User: What is the target, and where does the binder sit on it?

Expert: The target is YttP, a putative helix-turn-helix transcriptional regulator from Roseimaritima, or possibly one domain of it. The site is mostly helical, combining methionines and aromatic side chains with several arginines and polar groups.

User: Here is the target sequence: MAQPVPEDDTRRRILDAAGPIFAQMGFSKATVRDICSAAKVNVASVGYHFGDKMGLYLSLVRQIRKAREAAFPMPELEGTAEQHLYQQVYLLLQRMQSGDCSGWEAQLMMREMQNPTEAFREMVEEYFRPLFERIQQTAAEILQAPVAPHQLEQIALSIVGQCFHFRVSEKTIQQLIPAPRLSAHYGLEDLACHVSAFTLASLTSASYNECLSRFHESSCHE

And here is the starting minibinder, 66 residues long: GVEQLVKEVYNAAQGDPKYINQAEEVLEQYEAGEITKEEFEDQIVEIENQALDKHGFAYAVFWQAF

This is the structural model for those sequences.
Amino acid sequence: MAQPVPEDDTRRRILDAAGPIFAQMGFSKATVRDICSAAKVNVASVGYHFGDKMGLYLSLVRQIRKAREAAFPMPELEGTAEQHLYQQVYLLLQRMQSGDCSGWEAQLMMREMQNPTEAFREMVEEYFRPLFERIQQTAAEILQAPVAPHQLEQIALSIVGQCFHFRVSEKTIQQLIPAPRLSAHYGLEDLACHVSAFTLASLTSASYNECLSRFHESSCHE
Amino acid sequence: GVEQLVKEVYNAAQGDPKYINQAEEVLEQYEAGEITKEEFEDQIVEIENQALDKHGFAYAVFWQAF
Repeated sequence: MAQPVPEDDTRRRILDAAGPIFAQMGFSKATVRDICSAAKVNVASVGYHFGDKMGLYLSLVRQIRKAREAAFPMPELEGTAEQHLYQQVYLLLQRMQSGDCSGWEAQLMMREMQNPTEAFREMVEEYFRPLFERIQQTAAEILQAPVAPHQLEQIALSIVGQCFHFRVSEKTIQQLIPAPRLSAHYGLEDLACHVSAFTLASLTSASYNECLSRFHESSCHE
Repeated sequence: GVEQLVKEVYNAAQGDPKYINQAEEVLEQYEAGEITKEEFEDQIVEIENQALDKHGFAYAVFWQAF
């Protein structure tokens, strides 16, 4: 007689089958029946373990994010705000340069980012926002001056944008920069030092607010 | 629905006419009765997957940061 499959094992089998199916077919076209058939479980199992197709999809997104965080954890931030900046920039670069983005997990996230489901709100609030707010906090500690919320938001987005650029534009950069200089100066630590130093210089001088005033000199009223 | 699946191709294509034109041709074939609904859905999803492979890299990189 076959033994009953443990509840935890059944749940895992469904999630393992669901990932590639959602990635290949999309949330809209994928069916609970296809997933259960691939997992070799009764169709009722999804209702029991996950509630419905969206509940299964959310559970899958959470599992992927949890594994990602375990692979590239936020370090305990130690030392000065300047050292926190370096640690955060290093983490962003490390995460963005990891892998070749060719697997079903990457494909699933490409779909979610371009055609958001209910999972997108959770991704923003539980995963994007905490890191975004921590970067803002570090910038505020370095500035040691009152700034408007949008200024911290724009500083944090500029930091993320610099890190993002080096990976997304990698092929263009390889054409623009001679190979010996790429090898010598574009490693992970080199870029982390550059982005950190560039950011730190702009935040520790009085010139940031002064420069903003220059561009607003001919102010647009309305 | 049929309209939603075509919209998903449009979003994945990011303005690339290759994938937009392919999706419109498949839709026309379905509306003309030349292919079944299942054939339409399979072909539309394949076009979307090709567009994601071509244009989705930046989104995967962004997600990886967080």

How do they meet?

Expert: The binder's third helix and terminal Phe66 supply most of the contacts, while its first helix lies near the target's Gln114 and Asn115. All structures and binding outcomes here are computed, not measured. Each round makes replacements in the binder and compares the variant with the parent sequence, the best design up to that point.

User: The first round changes glutamate 48 to isoleucine and alanine 58 to leucine. Does the variant bind more tightly or more loosely?

Expert: More loosely, by prediction. Glu48 forms a salt bridge with the target's Arg111, which isoleucine hardly reaches. Leu58 adds the target's Phe164 to the existing Val168 contact, but the binder's Glu8 loses its hydrogen bonds. Losing the charge pair may outweigh the extra packing, though neither replacement is tested alone.

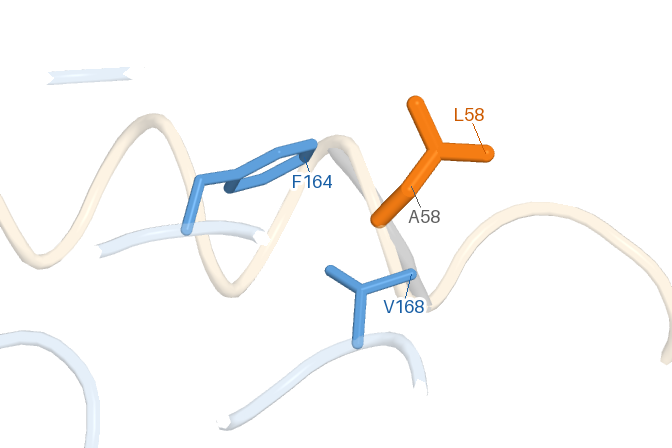
Alanine 58 to leucine near Phe164 and Val168, with the old side chain gray, the new one orange and target residues blue. In every panel, a dashed line is a polar contact in that particular model; the text counts only contacts that most of the models share.

User: Do alanine 12 to arginine and alanine 60 to glycine weaken or strengthen the association?

Expert: They are predicted to weaken it greatly, leaving no reliable pose. Ala12 only grazes the target's Gln114, while Ala60 rests against its Cys101 and Met110. Arginine could be repelled by the target's Arg111, and glycine removes packing and tends to destabilize helices. Either could be responsible.

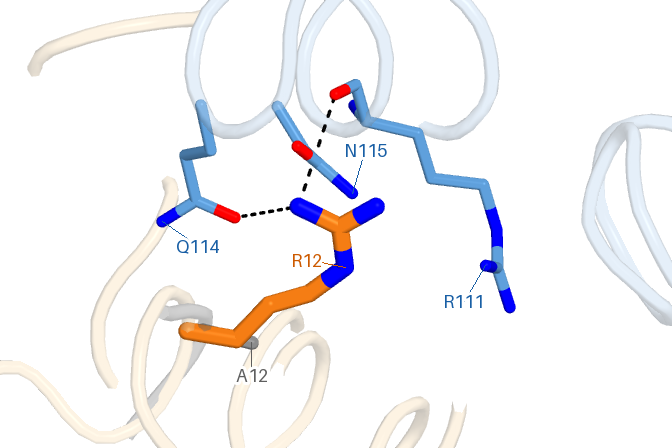
Alanine 12 to arginine, with the target's Arg111, Gln114 and Asn115.

User: Up, down or flat: binding after alanine 12 to tyrosine?

Expert: Up, in the prediction. The ring lies against the target's Arg111, Gln114 and Asn115, a patch alanine scarcely reaches. The binder's Glu8, Asn11 and Gln14 give up some contacts, but a broad ring against these long or polar side chains seems to more than compensate. Tyr12 joins the parent sequence.

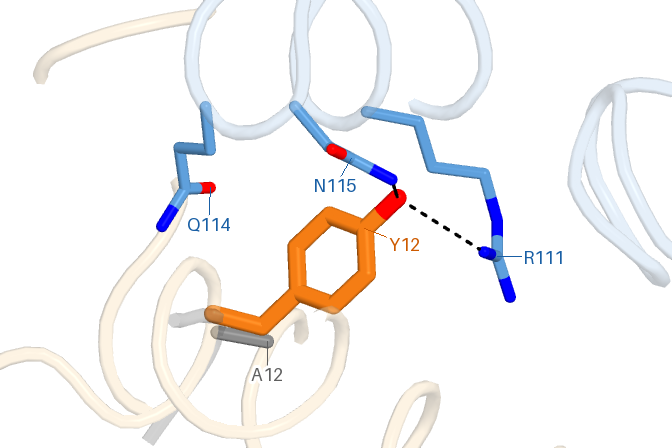
Alanine 12 to tyrosine, with the target's Arg111, Gln114 and Asn115.

User: Is binding tighter or looser with glutamine 14 to phenylalanine and phenylalanine 66 to isoleucine?

Expert: Much looser, as modelled. Phe14 gains packing against the target's Gln114. However, Phe66 touches the target's Phe128, Leu131 and Val160 and makes a backbone hydrogen bond to Arg65, whereas Ile66 keeps only Phe128. An underfilled hydrophobic pocket is the likelier cause, though the replacements come together.

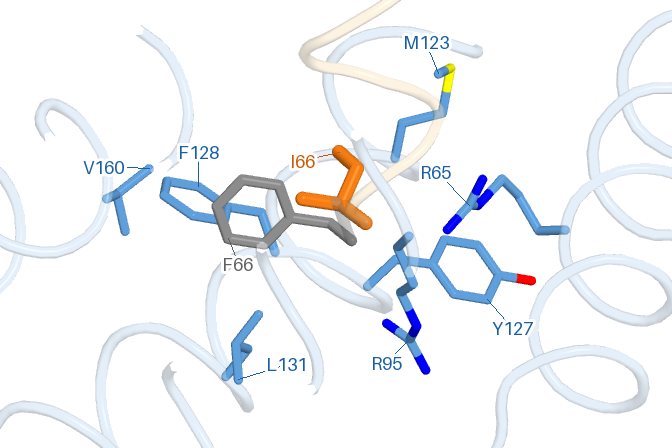
Phenylalanine 66 to isoleucine, with target residues including Arg65, Phe128, Leu131 and Val160.

User: Does leucine 52 to aspartate weaken or strengthen the association?

Expert: It weakens the predicted association sharply, and no dependable pose emerges. Leu52 nestles against the target's Met110 and Arg111. Despite the nearby positive charge, a short carboxylate is probably a poor substitute for that nonpolar surface and costly to bury.

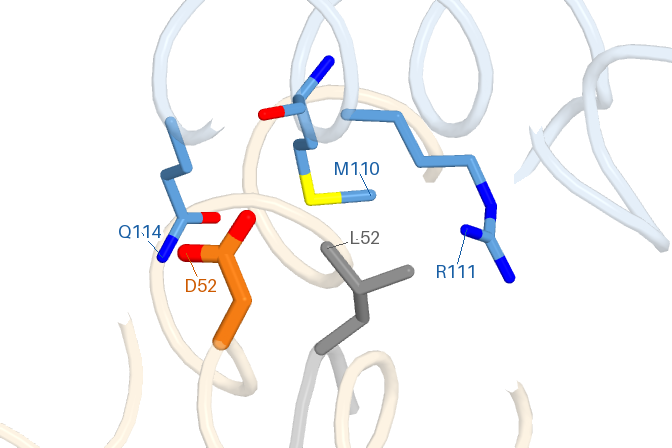
Leucine 52 to aspartate, placed on the parent's pose beside the target's Met110, Arg111 and Gln114.

User: Up, down or flat after glutamine 64 to tyrosine?

Expert: Predicted binding is about flat. Gln64 touches the target's Arg68 and Gly99. Tyrosine keeps both, adds Asp100, Cys101 and Ala106, and hydrogen-bonds to the Asp100 backbone. The contacts do not explain why this brings no clear gain, and the parent sequence keeps glutamine.

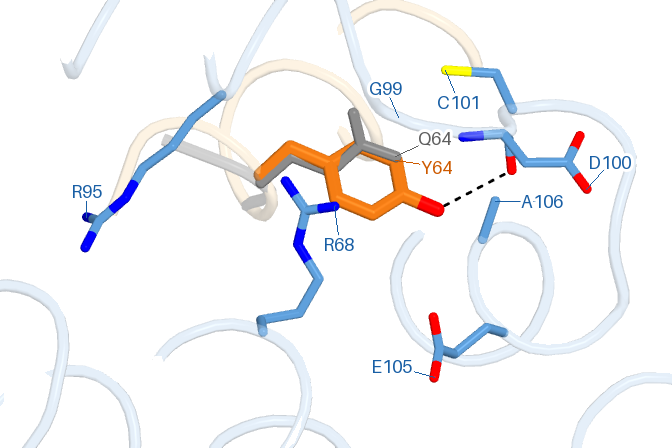
Glutamine 64 to tyrosine, with target residues including Arg68, Gly99, Asp100 and Cys101.

User: Do glutamate 8 to glutamine and phenylalanine 57 to leucine make binding tighter or looser?

Expert: Looser, the prediction says. Position 8 trades a hydrogen bond to the target's Ser28 for a backbone one to Asn115. Leu57 keeps the target's Cys101 but loses Arg167, perhaps because it lacks the ring's reach and flat face. Either change could account for the decline.

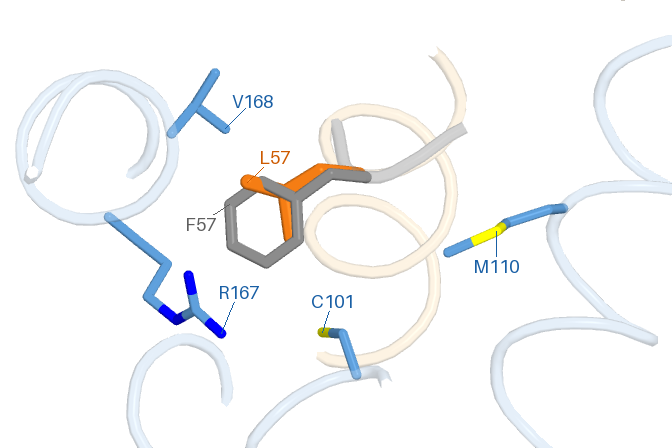
Phenylalanine 57 to leucine, with the target's Cys101, Met110, Arg167 and Val168.

User: Do tryptophan 63 to tyrosine and glutamine 64 to tyrosine weaken or strengthen the association?

Expert: They are expected to strengthen it. Tyr63 keeps tryptophan's contacts with the target's Met109 and Met113, exchanging Ile64 and Arg68 for Arg65 and Met123. Tyr64 again reaches the loop around the target's Asp100, and the binder's Phe66 gains the target's Phe132. Since Tyr64 alone changes little, Tyr63 appears to tip the balance, possibly by fitting better beside it. Both are carried forward.

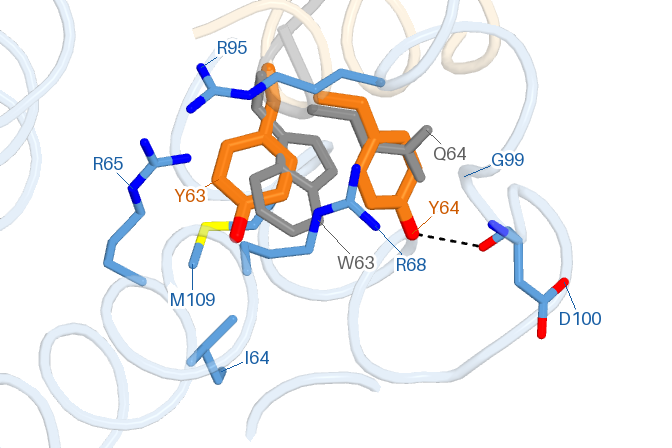
Tryptophan 63 to tyrosine and glutamine 64 to tyrosine, with target residues including Arg65, Arg68, Asp100 and Met109.

User: Up, down or flat after alanine 58 to proline and tyrosine 59 to phenylalanine?

Expert: Computed binding goes up. Position 58 still meets the target's Val168, and position 59 its Met113 and Gln114, while the binder's Tyr64 loses the target's Ala106. These contacts offer no clear explanation. Proline may fix the local backbone, or dropping the hydroxyl may ease burial beside methionine. Both enter the parent sequence, with the credit unresolved.

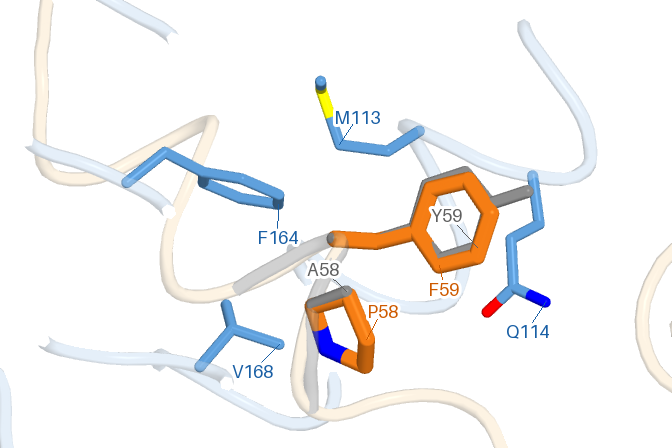
Alanine 58 to proline and tyrosine 59 to phenylalanine, with the target's Met113, Gln114, Phe164 and Val168.

User: Is binding tighter or looser with asparagine 49 to glutamate and phenylalanine 57 to tyrosine?

Expert: Far looser in the prediction, with no trustworthy pose. Asn49 hydrogen-bonds to the target's Arg111 and Gln24 backbone, and glutamate cannot donate a hydrogen bond as the amide can. Tyrosine also adds a hydroxyl where Phe57 meets the target's Cys101, Arg167 and Val168. This round cannot separate the effects.

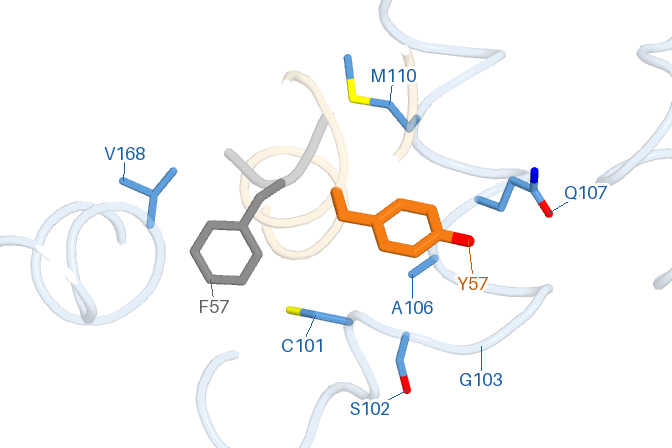
Phenylalanine 57 to tyrosine, with target residues including Cys101, Met110 and Val168.

User: Does phenylalanine 57 to tyrosine alone weaken or strengthen the association?

Expert: It greatly weakens the modelled association. The ring keeps the target's Cys101 but loses Arg167 and Val168, and the binder's Val45 loses the target's Met25. The hydroxyl presumably fits poorly and displaces the ring. This replacement could explain the previous round without any effect from Glu49.

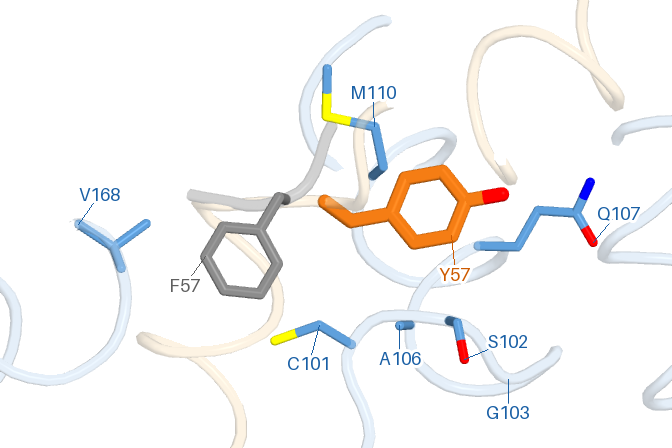
Phenylalanine 57 to tyrosine, with target residues including Cys101, Ala106 and Val168.

User: Up, down or flat after histidine 55 to tyrosine?

Expert: Essentially flat, by prediction. Neither side chain makes a lasting contact with the target, so the exchange probably has little to act on. His55 stays.

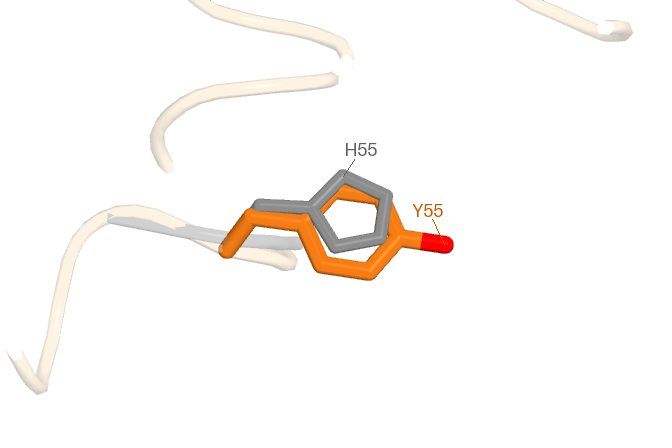
Histidine 55 to tyrosine, with no target residue near enough to draw.

User: Does tyrosine 12 to alanine give tighter or looser binding?

Expert: Looser binding is predicted. The packing against the target's Arg111, Gln114 and Asn115 largely disappears, along with a hydrogen bond to Asn115. The binder's Glu8, Asn11 and Gln14 recover their earlier contacts, apparently without making up the loss. This supports keeping Tyr12.

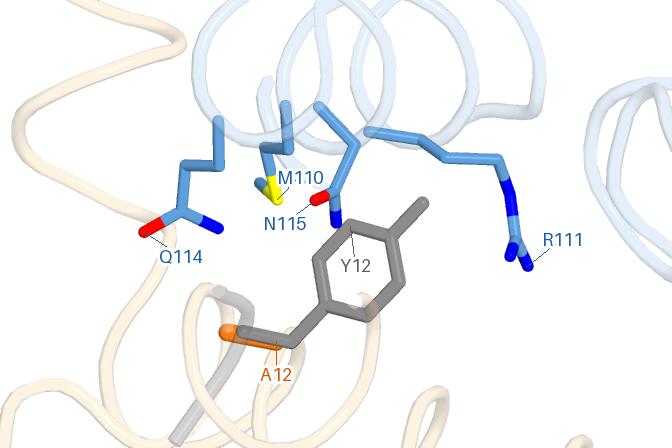
Tyrosine 12 to alanine, with the target's Met110, Arg111, Gln114 and Asn115.

User: Do glutamate 46 to aspartate and phenylalanine 57 to tyrosine weaken or strengthen the association?

Expert: They are computed to weaken it severely, and the pose is uncertain. Glu46 has no steady partner on the target, whereas Phe57 lies against its Cys101, Arg167 and Val168. Tyr57 is already damaging alone, so little can be inferred about Asp46.

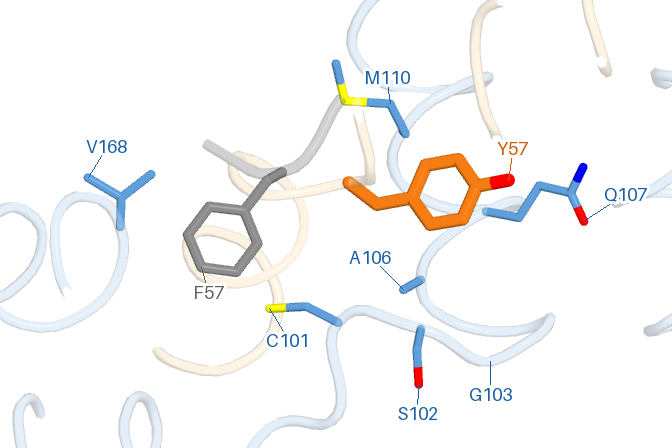
Phenylalanine 57 to tyrosine, with target residues including Cys101, Gln107 and Val168.

User: Up, down or flat after phenylalanine 62 to glycine and tyrosine 64 to isoleucine?

Expert: Far down in the prediction, without a reliable pose. Glycine removes the ring that meets the target's Met113 and Phe164, and may loosen the helix. Isoleucine lacks tyrosine's reach and cannot supply its side-chain hydrogen bond to the target's Asp100 backbone. Both losses plausibly contribute.

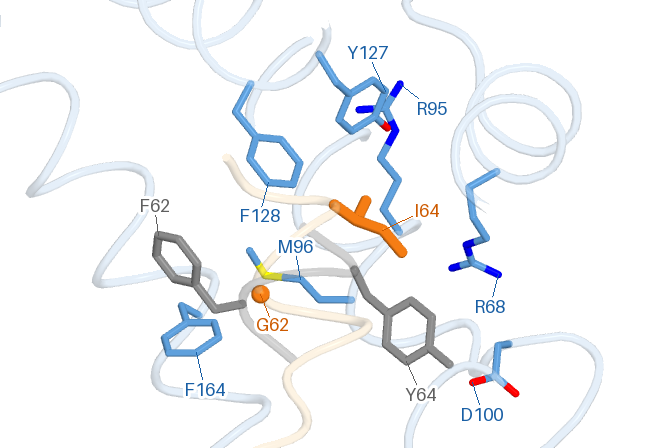
Phenylalanine 62 to glycine and tyrosine 64 to isoleucine, with target residues including Arg68, Asp100, Phe128 and Phe164.

User: Is binding tighter or looser with tyrosine 63 to phenylalanine and tyrosine 64 to glutamate?

Expert: Much looser, as computed, with no convincing pose. Tyr63 sits among the target's Arg65, Met109, Met113, Met123 and Phe128, and phenylalanine removes only its hydroxyl. Glu64 removes a whole ring and may bring negative charge close to the target's Asp100. That looks more disruptive, but the two are not separated.

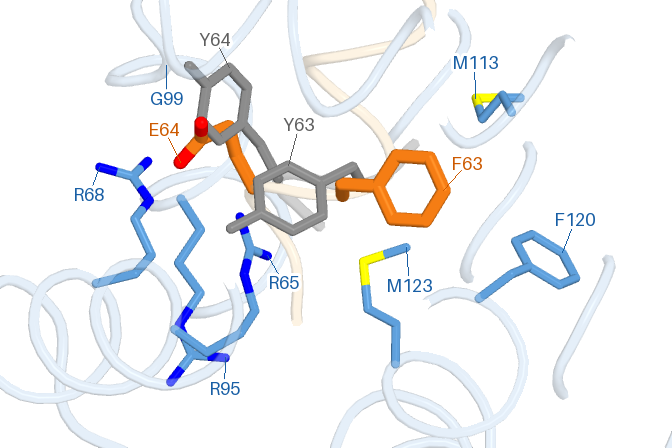
Tyrosine 63 to phenylalanine and tyrosine 64 to glutamate, with target residues including Arg65, Arg68, Gly99 and Met123.

User: Does tyrosine 64 to glutamine weaken or strengthen the association?

Expert: It weakens predicted binding greatly. Glutamine keeps the backbone hydrogen bond to the target's Arg68 and touches Gly99, but loses Asp100 and Cys101. The binder's Tyr63 and Phe66 also lose the target's Met113 and Phe132, respectively. Tyr64 makes little difference beside Trp63 yet matters here, suggesting that its value depends on its neighbors.

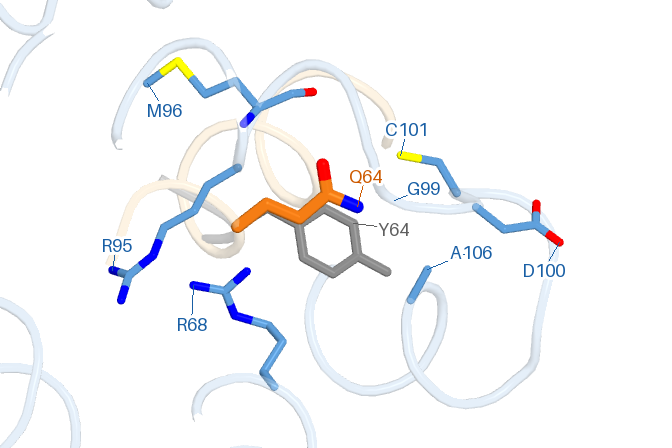
Tyrosine 64 to glutamine, with target residues including Arg68, Gly99, Asp100 and Cys101.

User: Up, down or flat after valine 61 to tyrosine and tyrosine 63 to phenylalanine?

Expert: Steeply down, by prediction, and no pose is dependable. Val61 is enclosed by the target's Met96, Phe164, Arg167 and Val168, where tyrosine is probably too bulky. Phe63 is never tested alone, so the missing hydroxyl may also play a part.

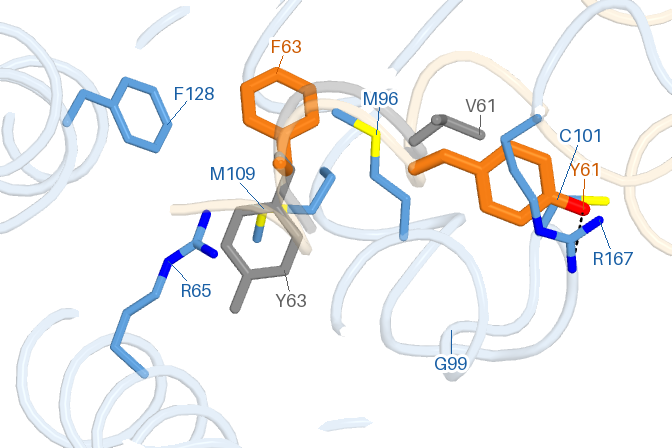
Valine 61 to tyrosine and tyrosine 63 to phenylalanine, with target residues including Arg65, Met96, Met109 and Arg167.

User: Which design is best overall?

Expert: The one from round nine, which carries Tyr12, Pro58, Phe59, Tyr63 and Tyr64. It is predicted to bind far better than the starting design, and its interface is modelled with confidence.

Its sequence is: GVEQLVKEVYNYAQGDPKYINQAEEVLEQYEAGEITKEEFEDQIVEIENQALDKHGFPFAVFYYAF

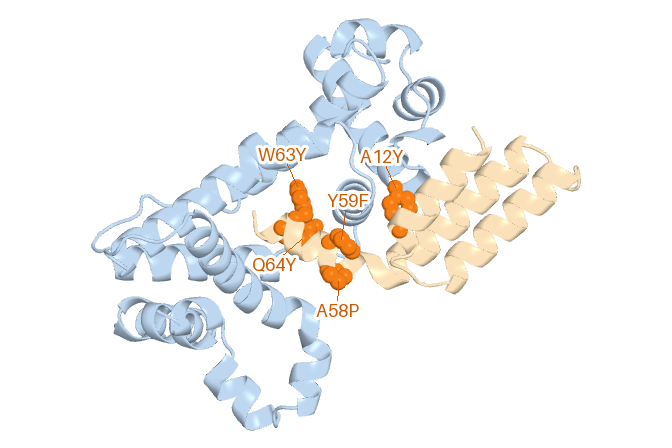
The final complex, with the target pale blue, the binder pale orange and side chains that differ from the start as orange spheres.

User: What does this target want from a binder?

Expert: The predictions favor a largely hydrophobic, aromatic stretch from binder positions 57 to 66. Single replacements support Phe57 against the target's Cys101, Arg167 and Val168, and Tyr64 against its Asp100 loop, the latter in a design that also has Tyr63. They likewise support a nonpolar Leu52 on the target's Met110 and Arg111, and Tyr12 across its Arg111, Gln114 and Asn115.

Paired replacements suggest, less firmly, keeping small nonpolar side chains at binder positions 60 and 61, phenylalanines at 62 and 66, and Pro58 together with Phe59. They also favor retaining Glu48, which pairs with the target's Arg111.

The predictions argue against a carboxylate at binder position 52, a ring hydroxyl at 57, and removing the rings at 12 or 64. Glycine at 60 or 62 and a bulky residue at 61 are also suspect. Even a chemically modest change can be costly here, and the value of a side chain can depend on those around it.